# Side-chain replacements in an antibody Fv against a helix-turn-helix regulator

The target was a helix-turn-helix transcriptional regulator from Bacteroidales, possibly a single domain of it.

Target sequence: MAEKNLNRIKVMLAEKGKTNKWLAEKLGRDQATISKWCTNACQPPLEALIQIAQCLEVDIKELIRVPEHNPYKEL

Starting Fv, numbered sequentially along each chain: VH: QVQLVQSGAEVKKPGASVKVSCKASGYTDIFNPFHWVRQAPGQGLEWMGWIQPPFGNVNYAQKVQGRVTMTADTSTSTAYMDLRSLRSDDTAVYYCARREDETNPTVWGQGTTVTVSS VL: DIVMTQTPLSLSVTPGQPASISCKSSQSLLNDEGYIDLYWYLQKPGQPPQLLIYEASNRFSGVPDRFSGSGSGTDFTLKISRVEAEDVGIYYCMQDLHIPYTFGQGTKVEIK

Predicted structure:
């Protein structure tokens, strides 16, 4: 039920065939921190999200869960 | 093919500083951190920390926190480990190490002997 | 910090005989993805360490099959089925699950 799934880091790692450990090494950060980001237990700071996009060679918007509906568009 | 080449041996007095360099060649992936590991004579291996070159993220072992600075120059593919306020128990061989890729082991430099004596 | 404890610290072996080295960690080395972050290195005299075993039990490419690793959780073992002269050196277990990365004290293997 967690609407806390704001990032798609785990999805993008799986699509690239990479592990949390691989990303932790590429970023120079602890594995536990990456794991918490991947489960959406907490969110990366913006700087880290940019760095993740660089390491994975993806557009940063691929790392963000974009709502399918904008309730303010219908005005 | 990939290799790490370190600077030469150093002899220092207590209270001085030493800066060891580690030049990487043959790497295609620029994100892998440089690890620093030391080994005192007749002793085991002790991890000192890392520097991640493009992003500049560092982590230092608590034992050397406050006395060590790790830096990198991405234009020359060279990492540096600067250890200050040297004591005789800092006498050791200092290694840099870096993973080649996810399927290969960490590549180690040849080691740099630092001797601290009065 | 994860403490890595090796036993024995020294081992003198008749050529062709087996050797066994134990490594115990102060906490589980199983990461959140189900991999065991335990490595075995050999440091031959005058050389930097070289990888033998990764993820507790996988031999690195080119490592002879007389080397085997086993264990899970906190208890790990490196076995050499038949010790040869080229196997002389100091063996280290190492963990990279949590910073700081830590090594065991080392086990010196010598030929009698």
């Amino acid at each position: 039920m967690a609407e806390k799934n704001l990032n798609r880091i785990k999805v993008m790692l799986a699509e690239k065939g990479k592990t949390n450990k691989w990303l932790a090494e590429k970023l120079g950060r602890d594995q536990a921190t990456i794991s918490k980001w991947c489960t959406n237990a907490c969110q990366p700071p913006l700087e880290a999200l940019i760095q993740i996009a660089q390491c994975l060679e993806v557009d940063i918007k691929e790392l963000i869960r974009v709502p399918e509906h904008n309730p303010y568009k219908e005005l | 093919q990939v290799q790490l080449v370190q600077s030469g041996a150093e002899v220092k007095k207590p209270g001085a500083s030493v800066k060891v360099s580690c030049k990487a060649s043959g790497y295609t992936d620029i994100f892998n951190p440089f690890h620093w590991v030391r080994q005192a004579p007749g002793q085991g291996l002790e991890w000192m920390g890392w520097i991640q070159p493009p992003f500049g993220n560092v982590n230092y072992a608590q034992k050397v926190q406050g006395r060590v600075t790790m830096t990198a120059d991405t234009s020359t593919s060279t990492a540096y480990m600067d250890l200050r306020s040297l004591r005789s128990d800092d006498t050791a061989v200092y290694y840099c190490a870096r993973r080649e890729d996810e399927t290969n082991p960490t590549v180690w430099g040849q080691g740099t002997t630092v001797t601290v004596s009065s | 910090d994860i403490v890595m404890t090796q036993t024995p610290l020294s081992l003198s072996v008749t050529p062709g005989q087996p050797a066994s080295i134990s490594c115990k960690s102060s906490q589980s080395l199983l990461n959140d993805e189900g991999y065991i972050d335990l490595y075995w290195y050999l440091q031959k005299p005058g050389q930097p360490p070289q990888l033998l075993i990764y993820e507790a039990s996988n031999r690195f490419s080119g490592v002879p099959d007389r080397f085997s690793g086993s264990g899970s959780g906190t208890d790990f073992t490196l076995k050499i089925s038949r010790v040869e002269a080229e196997d002389v050196g100091i063996y280290y277990c190492m963990q990279d699950l949590h910073i700081p990365y830590t090594f065991g004290q080392g086990t010196k293997v010598e030929i009698k």

Nothing here was measured; every structure and outcome is a computed prediction.

## Heavy-chain F31Y and light-chain E33D

Heavy-chain F31, in CDR-H1, rested against target K26 and C55. Light-chain E33, in CDR-L1, touched target T19 and N20 and hydrogen-bonded to the backbone of N20 and K21. Following both replacements, the modelled complex was more stable, making this the best design so far.

Both new residues kept those contacts, and D33 added a salt bridge to target K10, although light-chain N31 lost its hydrogen bond to target Q31. The new charge pair may explain the gain, but neither replacement was tried alone.

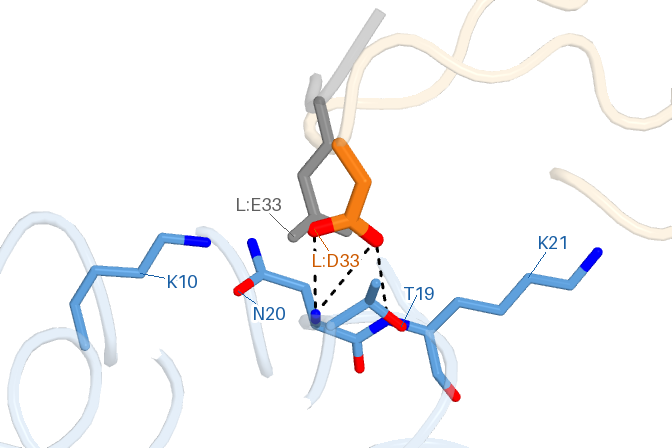
Light-chain E33D beside target K10, T19, N20 and K21, with the old side chain gray, the new one orange and target residues blue. Only one of the repeated predictions is pictured each time, with dashes for its possible hydrogen bonds; the text counts only contacts that most of the models share.

## Heavy-chain P54V

P54, in CDR-H2, made no lasting contact with the target. The variant was predicted to bind better, and it was carried forward.

Valine made no lasting contact either, so contacts do not explain the gain. Removing proline's backbone constraint may have helped the loop settle.

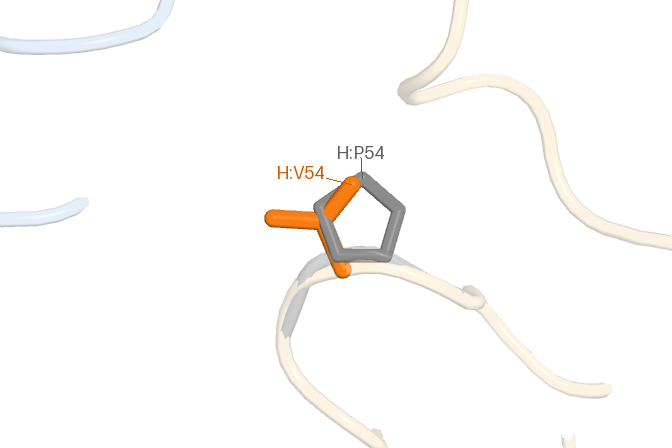
Heavy-chain P54V, with no target residue near enough to draw.

## Heavy-chain Q52V and light-chain Y39W

Heavy-chain Q52 hydrogen-bonded to the target's K26 backbone and lay against L27 and G28; light-chain Y39 hydrogen-bonded to target K21. With both replacements present, the predicted hold stayed about the same, and neither was kept.

Both bonds disappeared, but V52 touched target K26 and heavy-chain N59 bonded to the target's G28 backbone, perhaps compensating.

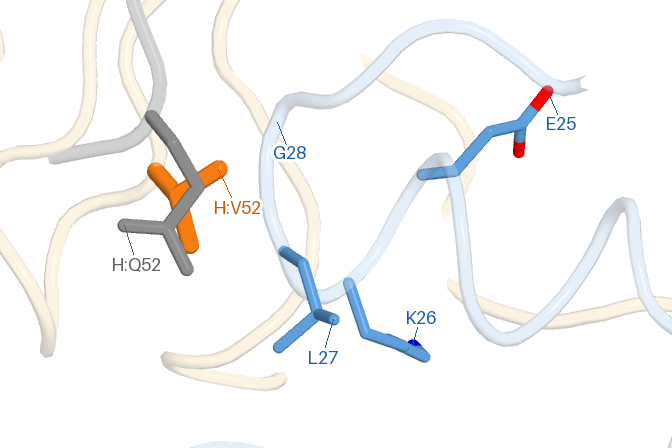
Heavy-chain Q52V with target E25, K26, L27 and G28.

## Light-chain L97Y and I99Y

In CDR-L3, L97 grazed target D30 and Q31, and I99 grazed D30. This variant was expected to come out behind the best design so far.

Y99 reached target R29 and D30, bonding to the R29 backbone, but heavy-chain W50 lost its hydrogen bond to the target's G28 backbone. The larger rings may have disturbed their neighbours.

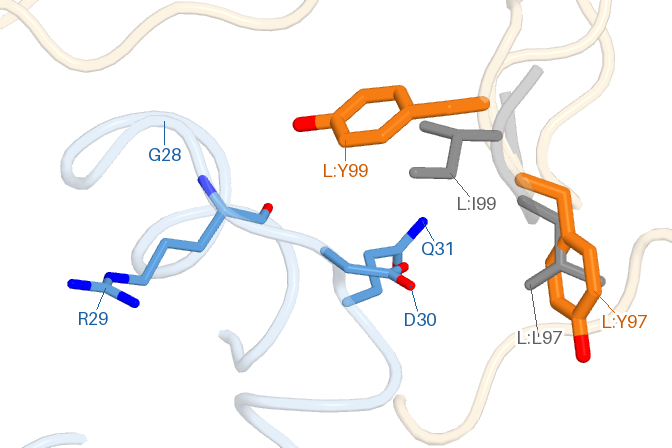
Light-chain L97Y and I99Y with target G28, R29, D30 and Q31.

## Light-chain D37H and D96W

Both aspartates formed salt bridges with target K21 and hydrogen bonds with target Q31, D96 through its backbone. Predicted affinity fell sharply.

The variant could not be placed reliably on the target. Removing two negative charges around one lysine, while adding bulk, was a plausible cause.

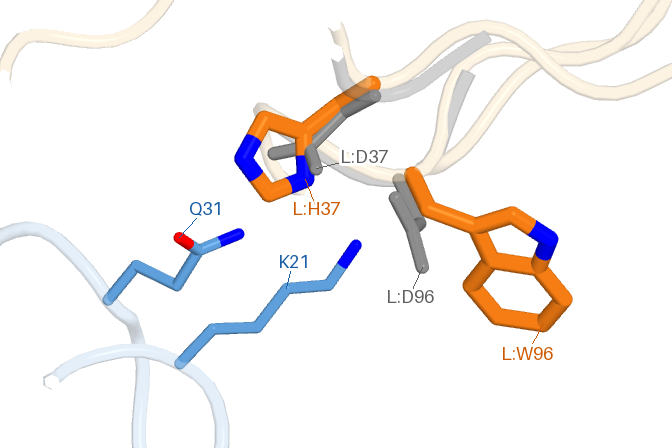
Light-chain D37H and D96W laid onto the earlier design's pose, with target K21 and Q31.

## Heavy-chain R99S and E102D

In CDR-H3, R99 formed a salt bridge with target E25 but sat near the positive charge of target K21; E102 touched target W22. Following these replacements, the modelled complex was about equally stable, and they were set aside.

S99 hydrogen-bonded to E25, and D102 still touched W22. Relief from repulsion may have balanced the lost salt bridge.

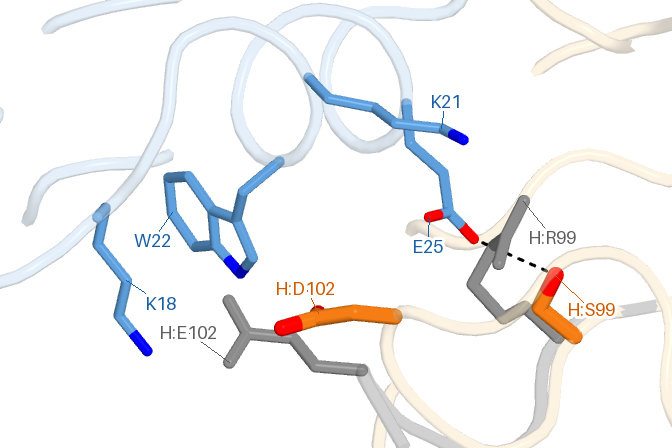
Heavy-chain R99S and E102D with target K18, K21, W22 and E25.

## Heavy-chain D29E and F55K

D29 formed a salt bridge with target K26, while F55, in CDR-H2, covered target L27, Q51, Q54 and C55. The prediction for this variant: far worse binding.

E29 preserved the bridge, but K55 touched only Q51, and heavy-chain W50 lost its bond to target G28. A charge probably suited this partly nonpolar patch much less than a ring did.

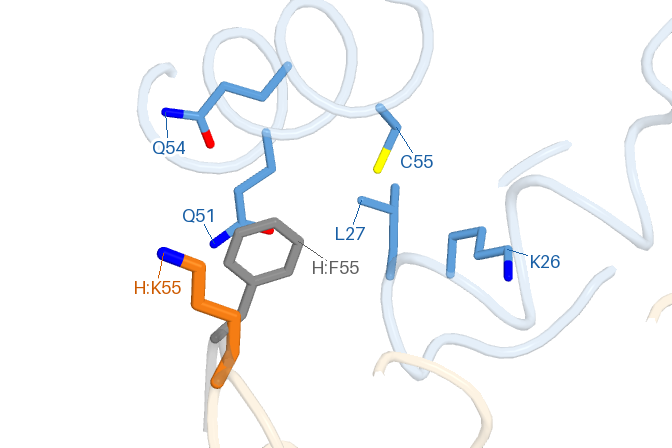
Heavy-chain F55K with target K26, L27, Q51, Q54 and C55.

## Heavy-chain Y31N and light-chain D37S

Heavy-chain Y31 lay against target K26 and C55, and light-chain D37 engaged target K21 and Q31. With both replacements in place, the binder's hold was predicted to loosen.

The new asparagine only brushed K26, and the serine only brushed Q31. Lost aromatic packing, the missing K21 salt bridge, or both could have been responsible.

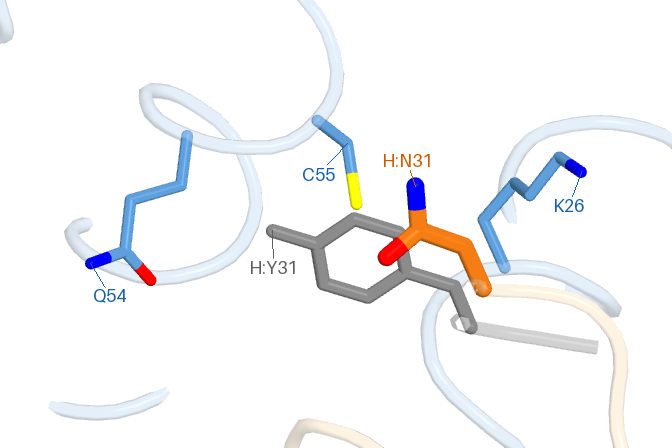
Heavy-chain Y31N with target K26, Q54 and C55.

## Heavy-chain P33Q and light-chain D96S

Heavy-chain P33, in CDR-H1, sat against target E25, and light-chain D96 paired with target K21. The calculations put this variant far behind the best design so far.

No dependable model of the complex emerged. Serine could not supply D96's charge, and losing proline may also have reshaped CDR-H1.

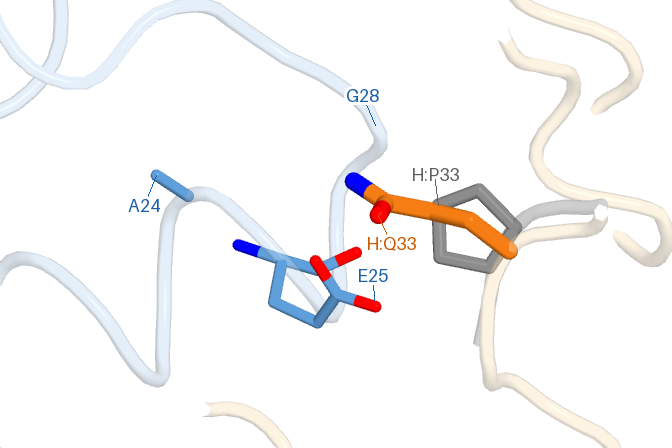
Heavy-chain P33Q laid onto the earlier design's pose, with target A24, E25 and G28.

## Heavy-chain F55I

The F55 ring spanned target L27, Q51, Q54 and C55. Predicted affinity for the isoleucine variant dropped steeply.

I55 reached only L27 and Q51, and heavy-chain W50 again lost its bond to target G28. This single replacement suggested that hydrophobicity was not enough: the patch seemed to need a broad, flat ring.

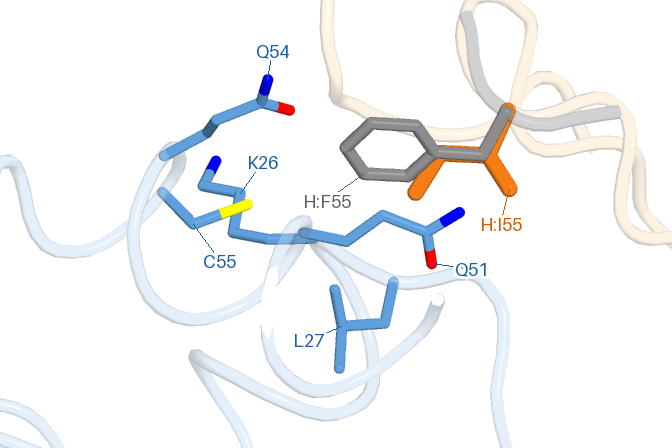
Heavy-chain F55I with target K26, L27, Q51, Q54 and C55.

## Heavy-chain P33F and W50T

P33 touched target E25; W50, in CDR-H2, lay across target G28 and R29 and bonded to the G28 backbone. After both replacements, the computed complex was less stable.

F33 still touched E25, whereas T50 had no persistent contact. Heavy-chain N59 picked up a bond to G28, but probably could not make up for tryptophan's broad surface.

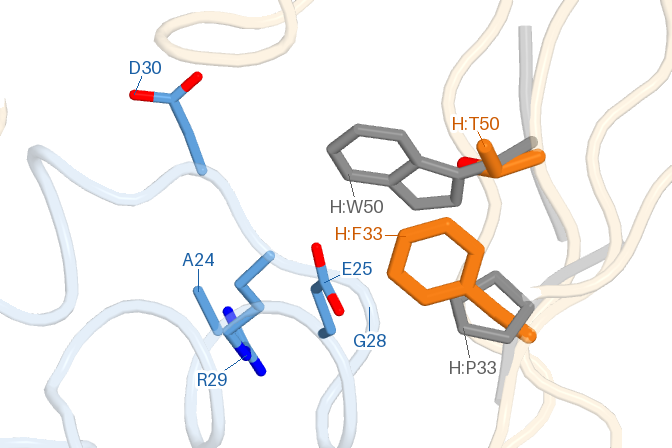
Heavy-chain P33F and W50T with target A24, E25, G28, R29 and D30.

## Heavy-chain P33H and H35Y

P33 rested on target E25, which H35 only skimmed. This variant was predicted to bind the target worse.

H33 added a hydrogen bond to the E25 backbone and Y35 stayed marginal, while heavy-chain W50 lost its bond to target G28. The extra bulk may have shifted the fit nearby.

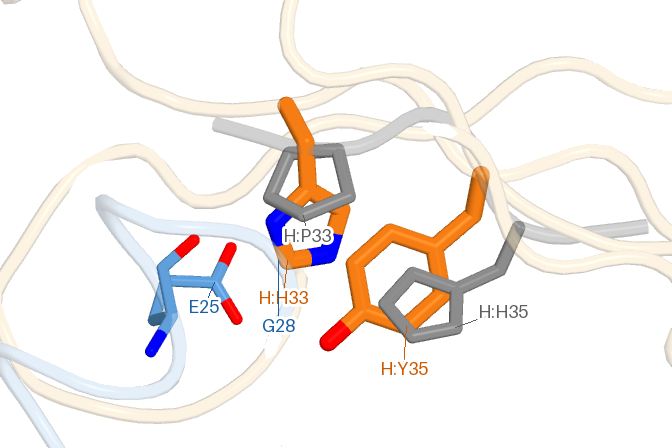
Heavy-chain P33H and H35Y with target E25 and G28.

## Heavy-chain P33Y and F55S

P33 met target E25, and F55 covered the patch around target L27 and C55. With these replacements present, the predicted hold loosened greatly.

The variant's position on the target was too uncertain to read contacts from. Given F55I, losing the ring could have sufficed, though Y33 may have contributed.

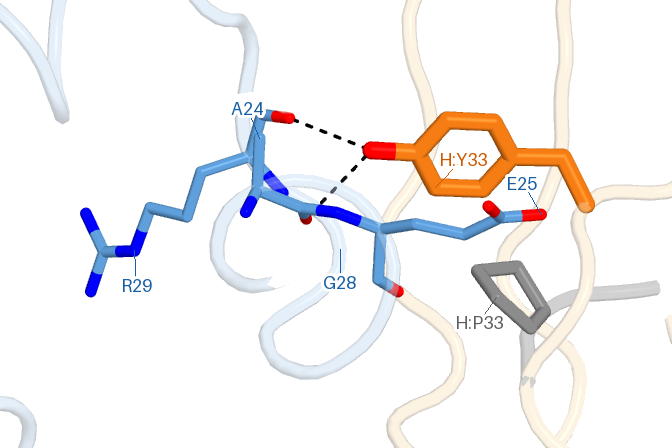
Heavy-chain P33Y with target A24, E25, G28 and R29.

## Heavy-chain F55A and R99F

F55 occupied that same patch, and R99 paired with target E25. If tested, this variant would be expected to trail the best design so far by a wide margin.

A55 scarcely reached target L27, F99 made no lasting contact, and heavy-chain N32 lost its hydrogen bond to target K26. Packing and polar losses probably added up.

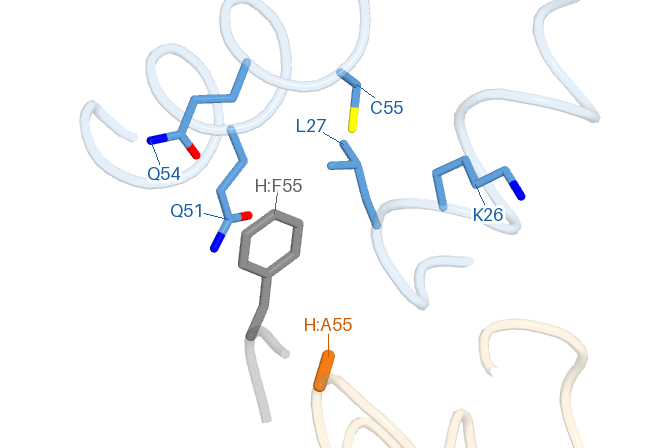
Heavy-chain F55A with target K26, L27, Q51, Q54 and C55.

## Heavy-chain R99N and P105N

R99 bridged to target E25 while close to the like-charged target K21; P105, also in CDR-H3, had no regular target contact. Predicted affinity went up, and this became the best design so far.

N99 touched and hydrogen-bonded to E25, while N105 stayed off the target. Heavy-chain D101 gained a salt bridge to target K26, though heavy-chain E102 left target W22. A neutral residue may have held E25 without repelling K21. Yet the serine variant had only drawn level, so asparagine's extra packing or a loop change from P105N probably mattered too.

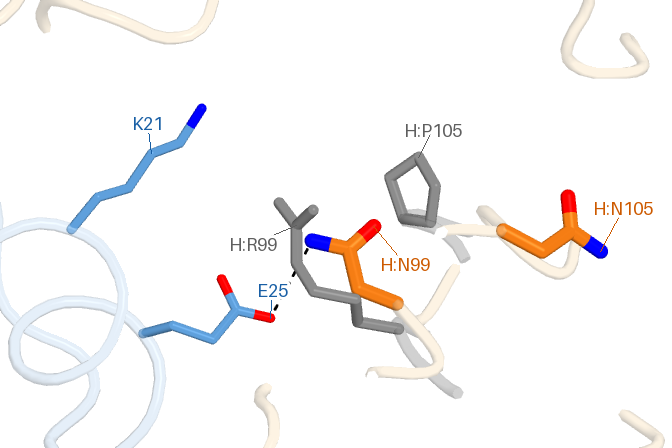
Heavy-chain R99N and P105N with target K21 and E25.

## Heavy-chain W50T and light-chain D33T

Heavy-chain W50 now covered target G28, R29 and D30. Light-chain D33 bridged to target K10 and engaged T19, N20 and K21. Following the replacements, the modelled complex was less stable.

T50 lost steady contact, and T33 retained only T19. New hydrogen bonds from other binder residues to target G28 and D30 apparently did not repay these losses.

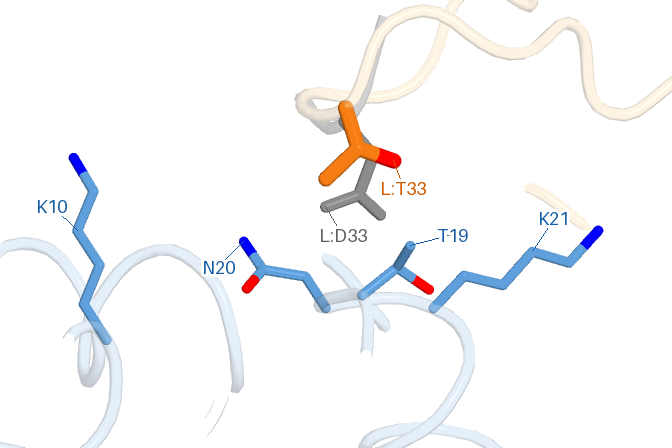
Light-chain D33T with target K10, T19, N20 and K21.

## Heavy-chain V58T and E102D

Neither V58, in CDR-H2, nor E102 consistently touched the target in the best design so far. The variant was predicted to bind about the same and was not kept.

T58 and D102 also stayed clear of the target, which probably explained the lack of effect.

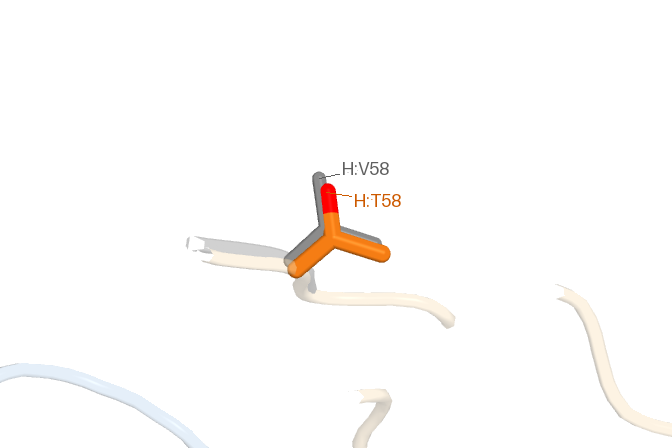
Heavy-chain V58T, with no target residue near enough to draw.

## The overall best design

The best design combined heavy-chain F31Y, P54V, R99N and P105N with light-chain E33D. It was predicted to bind far better than the start, with a confidently modelled interface.

Final sequence: VH: QVQLVQSGAEVKKPGASVKVSCKASGYTDIYNPFHWVRQAPGQGLEWMGWIQPVFGNVNYAQKVQGRVTMTADTSTSTAYMDLRSLRSDDTAVYYCARNEDETNNTVWGQGTTVTVSS VL: DIVMTQTPLSLSVTPGQPASISCKSSQSLLNDDGYIDLYWYLQKPGQPPQLLIYEASNRFSGVPDRFSGSGSGTDFTLKISRVEAEDVGIYYCMQDLHIPYTFGQGTKVEIK

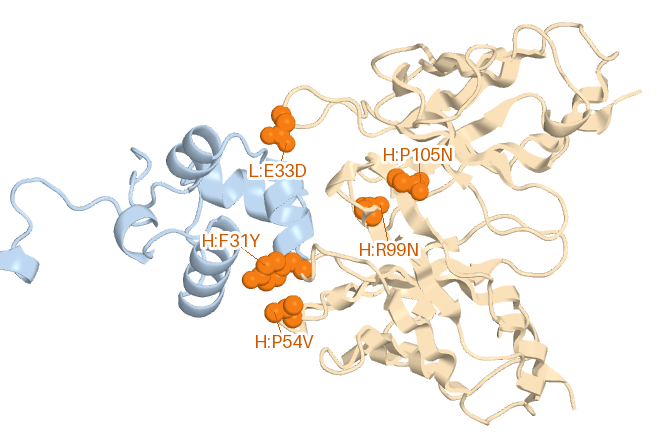
The whole final complex, with the target pale blue, the binder pale orange and side chains that differ from the start as orange spheres.

## What this target wants from a binder

The predictions favored broad aromatic side chains on the heavy chain. The clearest case was F55, over target L27, Q51, Q54 and C55. Paired replacements also supported W50 along target G28 to D30, and Y31 against target K26 and C55.

They also favored acidic residues facing the target's lysines: light-chain D37 and D96 at K21, light-chain D33 at K10, and heavy-chain D29 and D101 at K26. At heavy-chain position 99, between target E25 and K21, the best design used a neutral hydrogen-bonding side chain.

The changes to avoid were smaller or charged residues at heavy-chain 55, loss of heavy-chain W50, and removal of the acids around target K21. Heavy-chain prolines 54 and 105 could be replaced, but every variant lacking heavy-chain P33 was predicted to bind worse, although each also carried a second replacement.